# Substitutions in a nanobody against an Aquimarina META domain

The surface this nanobody covers is a stretch of strands and neighbouring loops on a META domain-containing protein from Aquimarina. All structures and binding effects here are computed rather than measured, and may be mistaken.

Target: MGGIRIITIIFATVFMSCHIHAQIDAKLIGKWSLIKIEDSLDTISPPKTANYELIISDTTFSFSVGVNTCGYAAKTIKNTIIGAFAHCTEACCDDKVWKHFEKINYQGDFSLEDDGNTLIIVNQSGKVYLQKID

Starting nanobody: EVQLVESGGGLVQAGGSLRLFCAASGFTVSDYYMAWLRQAPGKRREWVALIANNGDTLYADSVKDRFTISRDNAKNTVSLQMNSLKPEDTAIYFCARQDGPRYDLWGQGTQVTVSS

Predicted complex (target, then binder):
């Protein structure tokens, strides 16, 4: 089972060419917790009773927005995350969970700090700070 | 006020081309991610193409290499060039502004019908 992976996956190599890999920078893949959003006026953080997690796979972002879960189809180009909002669940009342839920935005210029454990995304909401969970 | 208005839809034979236009007013398109979505009869609205504020683009697999999203900042418009159209491309096409995890502004939509 596992053995096969090696060969086939390189797969891969079926890939083109020009060093094009999965759509998303491998250093981003994993699970992240939203810590805070800073803009010129405020620093806001999600309530302690809620964990807003972002799960980045090789082609998608999956994340909580209030009571809803949403997904982007996504890719990275250099240090920029491009995401196309694909779907959300449609439960009402996201503002009842966190009044600033509309500021959640995981697209834009990104950087990694703290040996890859802190992800910072800069966009219209300001600076979005995430901490690696695993 | 803030609005989006689509145009350019119509009837076209399979294999043909159409160009859709989205005129924005009340905001600058290059400050936002702008998208085209479509809704075929009996189906959920689906994302088709996106242009980021820096000009980078992303396409749904079903339209990649056939459709091209572009932006004219001087005219404050976004357009969708649709080539090699197929009957399954028949839908109402919507221009939308993406803000975070959602689309917060929509046009009224323009019908595209691709006949066999």

Numbering runs sequentially along each chain, not by an antibody scheme. Substitutions are always in the binder, and each candidate is compared with the baseline, the best design so far.

## Asn54Tyr and Leu58Tyr

In CDR2, Asn54 grazes target Thr80, and Leu58 rests against target Ala74 and Lys75. What happens when both become tyrosine?

Predicted binding is sharply reduced, and no reliable complex emerges. A large ring may crowd the strand beside position 58, though either substitution could be responsible.

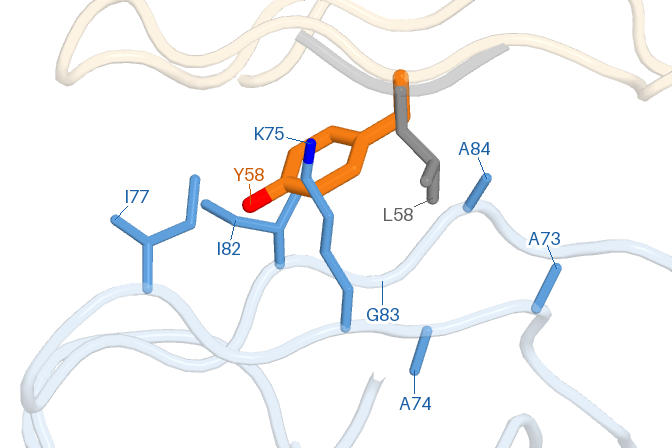
Leu58Tyr is overlaid on the earlier pose near target Ala74 and Lys75, with the old side chain gray, the new one orange and target residues blue. The close-ups each come from a single predicted structure, whose polar contacts are dashed; a bond that most other predictions lack is treated as absent in the text.

## Tyr32Asn and Gln98Leu

Tyr32 in CDR1 has no lasting target contact. Gln98 in CDR3 hydrogen-bonds to the target's Gln107 and its Gly83 and Phe85 backbone, and lies against Ala84 and Phe85. How do asparagine and leucine fare here?

The pair is predicted to be very harmful, leaving the binder's placement uncertain. Leucine's side chain cannot form hydrogen bonds, a plausible cause, although Tyr32Asn may contribute.

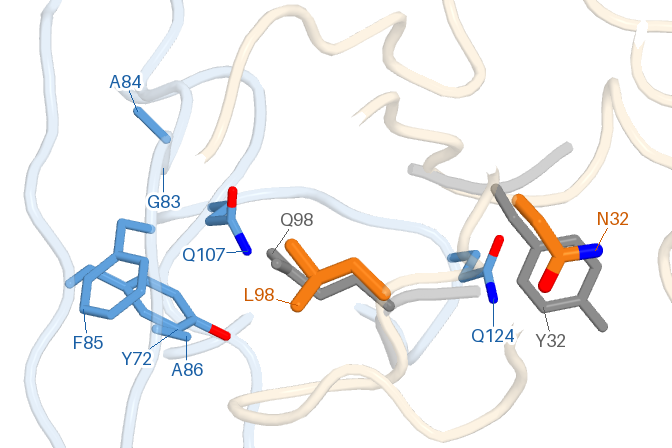
Gln98Leu and Tyr32Asn are shown with target Gly83, Phe85 and Gln107.

## Asp31Ser and Asp56Glu

Asp31 in CDR1 only brushes target Gln124, while Asp56 in CDR2 sits against target Ile77 and Ile82. What do serine and a longer acid do?

Predicted binding is improved, and this candidate becomes the baseline. Glu56 keeps the isoleucine contacts and adds a salt bridge to target Lys75, while Ser31 makes no steady contact. Glutamate's extra reach probably explains the gain, though it is not tested alone. Elsewhere, binder Tyr33 gains contact with target Ile82, and the Gly100 backbone bonds to target Gln107.

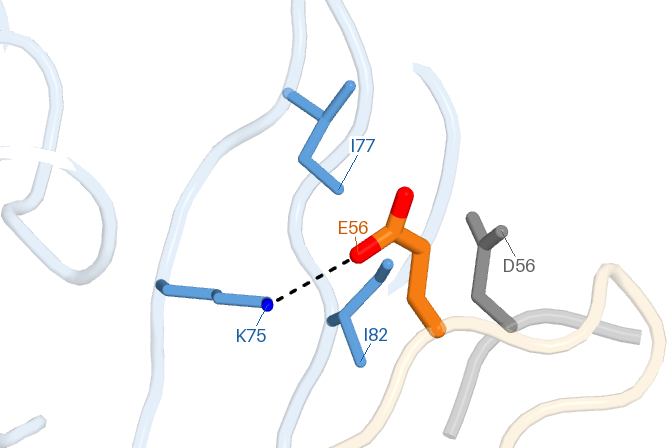
Asp56Glu is shown with target Lys75, Ile77 and Ile82.

## Asn54Asp, Leu58Gly and Asp99Ser

Asn54 now skims target Ile82, Leu58 covers target Ala73, Ala74 and Lys75, and Asp99 in CDR3 grazes target Gln124. How does the design respond to changing all three?

The combination is predicted to weaken binding greatly, with no dependable pose. Glycine removes the nonpolar side chain covering the strand, the likeliest cause among the three.

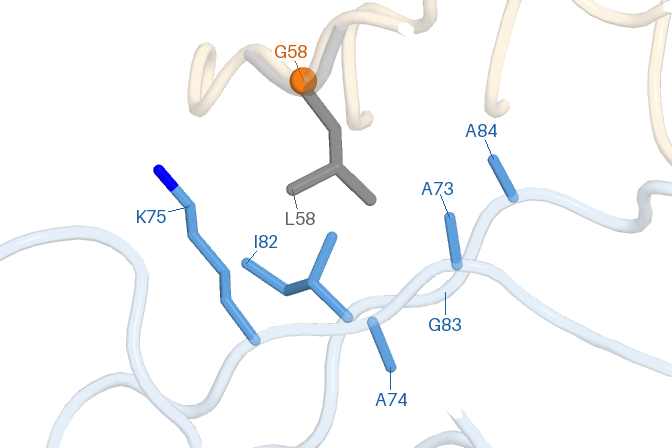
Leu58Gly is overlaid on the earlier pose beside target Ala73, Ala74 and Lys75.

## Gln98Lys

Gln98 still bonds to the target's Gln107 and its Gly83 and Phe85 backbone. What does lysine do in its place?

This substitution alone is expected to hurt badly, and the complex cannot be modelled with confidence. Glutamine's amide both donates and accepts hydrogen bonds, which suits an exposed strand backbone. Lysine only donates and the earlier leucine does neither, so the amide appears to matter.

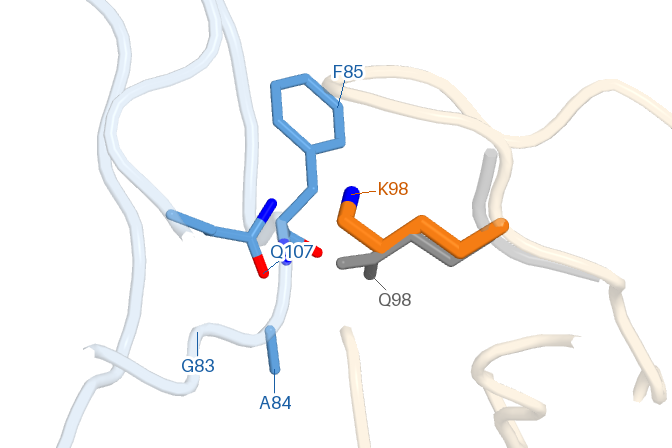
Gln98Lys is overlaid on the earlier pose beside target Gly83, Phe85 and Gln107.

## Thr57Glu, Gln98Leu and Gly100Leu

Thr57 in CDR2 and Gly100 in CDR3 bond through their backbones to target Lys75 and Gln107, respectively, while Gln98 holds the target's strand backbone. What follows from a glutamate and two leucines?

The candidate is far inferior by the score and has no trustworthy placement. Losing the Gln98 amide may be enough, so little can be learned about the other two substitutions.

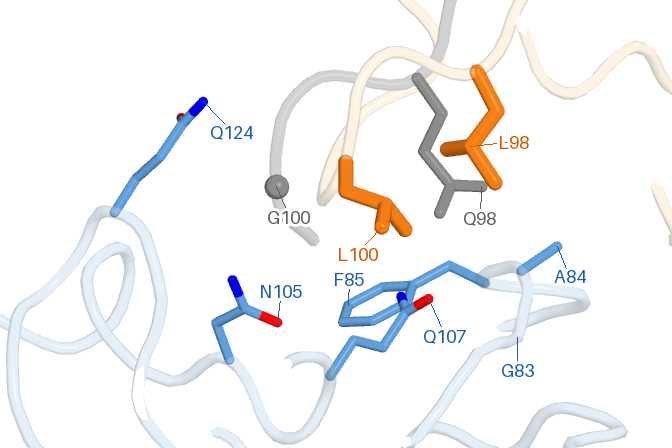
Gln98Leu and Gly100Leu are shown with target Gly83, Phe85 and Gln107.

## Glu56Arg, Gly100Ser and Tyr103Phe

Glu56 pairs with target Lys75, and the Gly100 backbone bonds to target Gln107. Tyr103 in CDR3 leans on target Phe85 and hydrogen-bonds to its backbone. How do these three substitutions play out?

Predicted binding is greatly reduced, and no clear pose forms. Arginine would put positive charge beside target Lys75, and phenylalanine lacks tyrosine's bonding hydroxyl. Either could hurt, and serine's part is unknown.

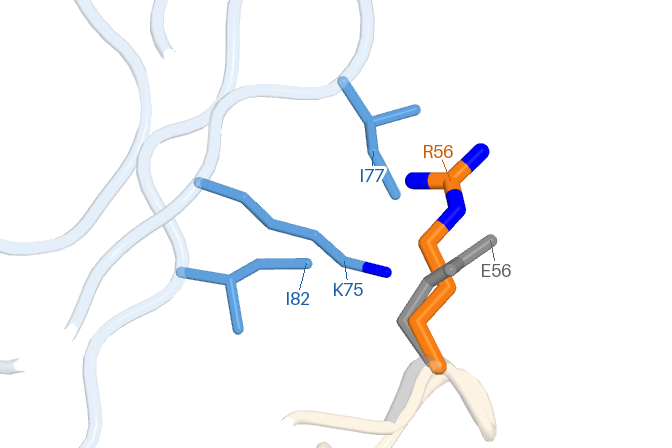
Glu56Arg is overlaid on the earlier pose near target Lys75, Ile77 and Ile82.

## Arg102His and Tyr103Phe

In CDR3, binder Arg102 bonds to the backbone of target Glu102, and Tyr103 to that of target Phe85. What is the effect of histidine and phenylalanine?

Together they are predicted to be very harmful, and the pose becomes unreliable. Both candidates with Tyr103Phe fare poorly, suggesting that the hydroxyl matters, but the shorter histidine might also fall short of the target.

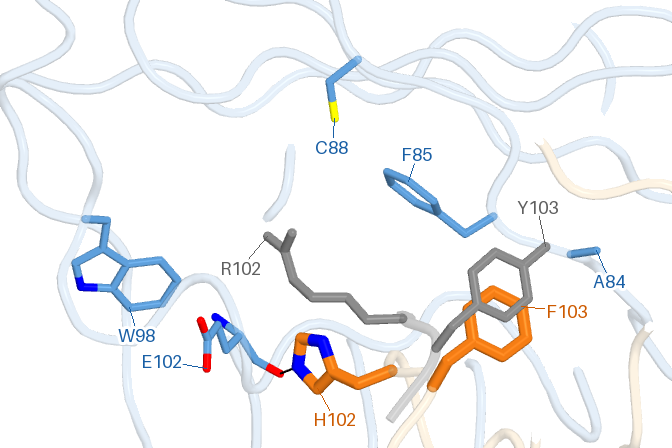
Arg102His and Tyr103Phe are shown with target Phe85 and Glu102.

## Tyr33His

Tyr33 in CDR1 rests on target Ile82. What does a smaller ring change?

Predicted binding is essentially unchanged, so the baseline stays. His33 only brushes target Ile82, Gly83 and Gln107, while the binder's Pro101 backbone gains a bond to target Tyr72. Tyrosine's contact seems dispensable, or its loss is offset.

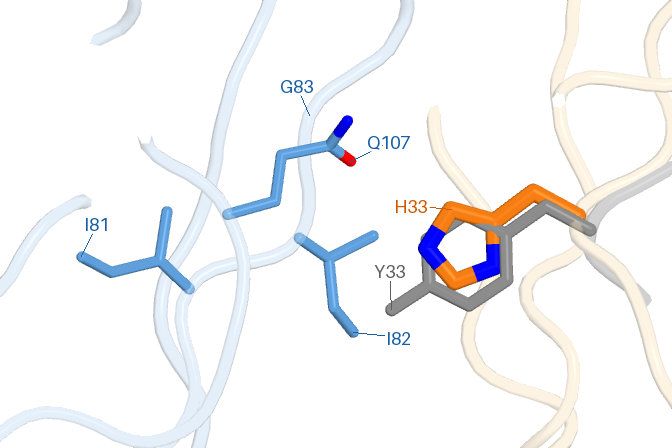
Tyr33His is shown with target Ile82, Gly83 and Gln107.

## Tyr33His, Leu58Ile and Asp99Gly

Tyr33 touches target Ile82, Leu58 spans target Ala73 to Lys75, and Asp99 skims target Gln124. What happens when the histidine comes with isoleucine and glycine?

The set is predicted to strengthen binding, and all three enter the baseline. Ile58 keeps leucine's contacts and adds target Ile82. His33 bonds to target Gln107, and the Gly99 backbone to target Gln124. Since Tyr33His alone is neutral, the gain probably involves isoleucine's fit, glycine's flexibility or the combination.

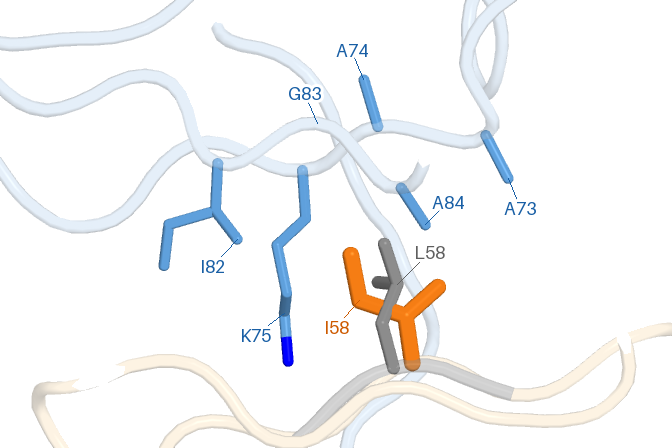
Leu58Ile is shown with target Ala73, Ala74, Lys75 and Ile82.

## Asn54Thr

Asn54 makes only glancing contact with target Ile82. Does threonine make a difference?

The substitution is predicted to be harmless but brings no clear gain, and is not kept. Thr54 touches the same residue just as lightly, suggesting a peripheral position.

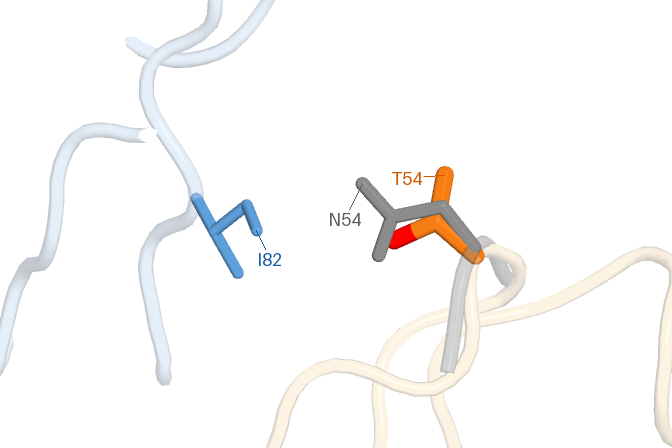
Asn54Thr is shown with target Ile82.

## Gly100His

Gly100 has no side chain, and its backbone has earlier bonded to target Gln107. What does adding a ring do?

Histidine is expected to help, and joins the baseline. It hydrogen-bonds to the backbone of target Glu102 and Ile104 and lies against target Asn105. Binder Pro101 trades target Tyr72 and Asn105 for Glu102, and binder Arg102 gives up contact with target Phe85 while forming a salt bridge to Glu102. The polar ring probably anchors CDR3 where the target's helix runs into a loop.

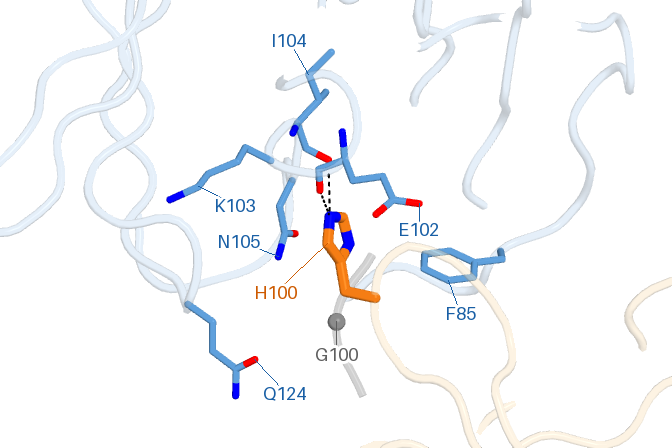
Gly100His is shown with target Glu102, Ile104 and Asn105.

## Ile58Gln

Ile58 lies across target Ala73, Ala74, Lys75 and Ile82. How does a polar side chain fare there?

Glutamine is predicted to weaken binding severely, with no convincing complex. This largely nonpolar patch likely needs a compact hydrocarbon side chain, consistent with the poor tyrosine and glycine candidates.

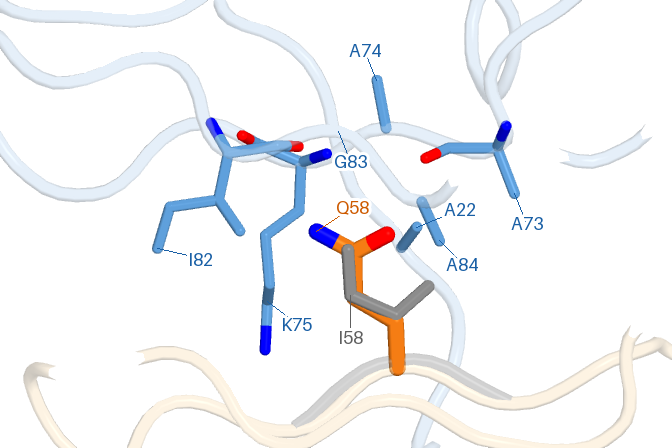
Ile58Gln is overlaid on the earlier pose near target Ala73, Ala74, Lys75 and Ile82.

## Thr57Phe and Ile58Val

The Thr57 backbone bonds to target Lys75, beside the patch that Ile58 covers. What comes of enlarging one and shortening the other?

By the score, this candidate is far inferior. Phe57 keeps the backbone bond, but Val58 retains only target Lys75. Valine may be too short to fill the patch, although phenylalanine could share the blame.

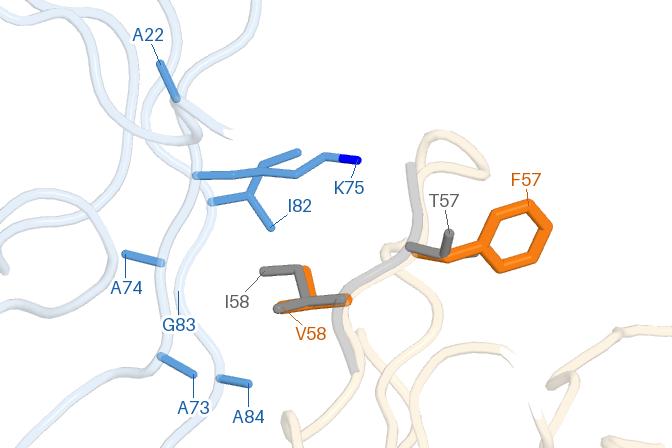
Ile58Val and Thr57Phe are shown with target Ala73, Ala74, Lys75 and Ile82.

## Pro101Val

Pro101 in CDR3 sits against target Glu102. What does valine do to this loop?

Predicted binding is greatly reduced. Val101 merely grazes target Phe85 and Ile104. His100 gains bonds to target Tyr72 and Gln124 but loses its bond to Ile104, and the binder's Arg102 salt bridge disappears. Proline's rigidity probably holds its neighbours in position.

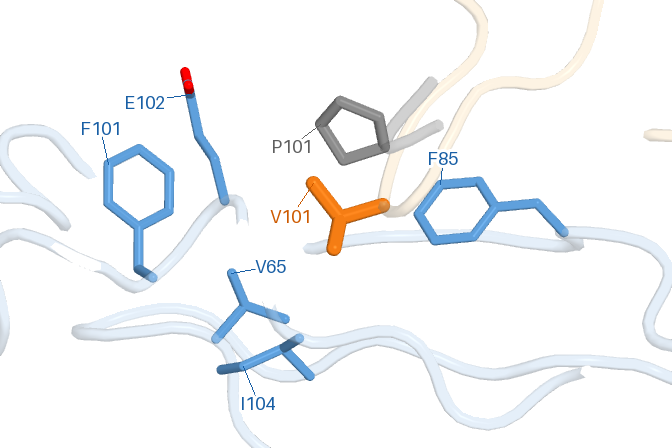
Pro101Val is shown with target Phe85, Glu102 and Ile104.

## What this target wants from a binder

The best design is the Gly100His candidate, which also carries Asp31Ser, Tyr33His, Asp56Glu, Leu58Ile and Asp99Gly. Its predicted binding is greatly improved over the start, and its interface is modelled with confidence.

Final nanobody: EVQLVESGGGLVQAGGSLRLFCAASGFTVSSYHMAWLRQAPGKRREWVALIANNGETIYADSVKDRFTISRDNAKNTVSLQMNSLKPEDTAIYFCARQGHPRYDLWGQGTQVTVSS

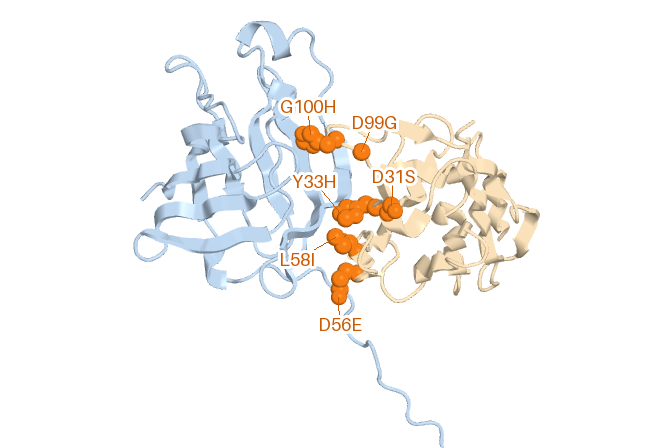
The final complex shows the target in pale blue and the binder in pale orange, with side chains that differ from the start as orange spheres.

In CDR2, the predictions favor glutamate at 56 to reach target Lys75, and isoleucine or leucine at 58 to cover the nonpolar patch around target Ala73 and Ala74. The Thr57 backbone also holds target Lys75, while binder Trp47 and Leu50, never varied, cover target Ala84.

In CDR3, they favor side chains that bond to exposed target backbone: Gln98 to Gly83 and Phe85, His100 to Glu102 and Ile104, and Tyr103 to Phe85. Binder Pro101 appears to shape the loop so that Arg102 can pair with target Glu102.

Binder positions 33 and 54 tolerate histidine and threonine, respectively. The clearest things to avoid, each tested alone, are lysine at 98, glutamine at 58 and valine at 101. Combined substitutions also argue, less firmly, against positive charge at 56, a much larger or smaller residue at 58, and removing the Tyr103 hydroxyl.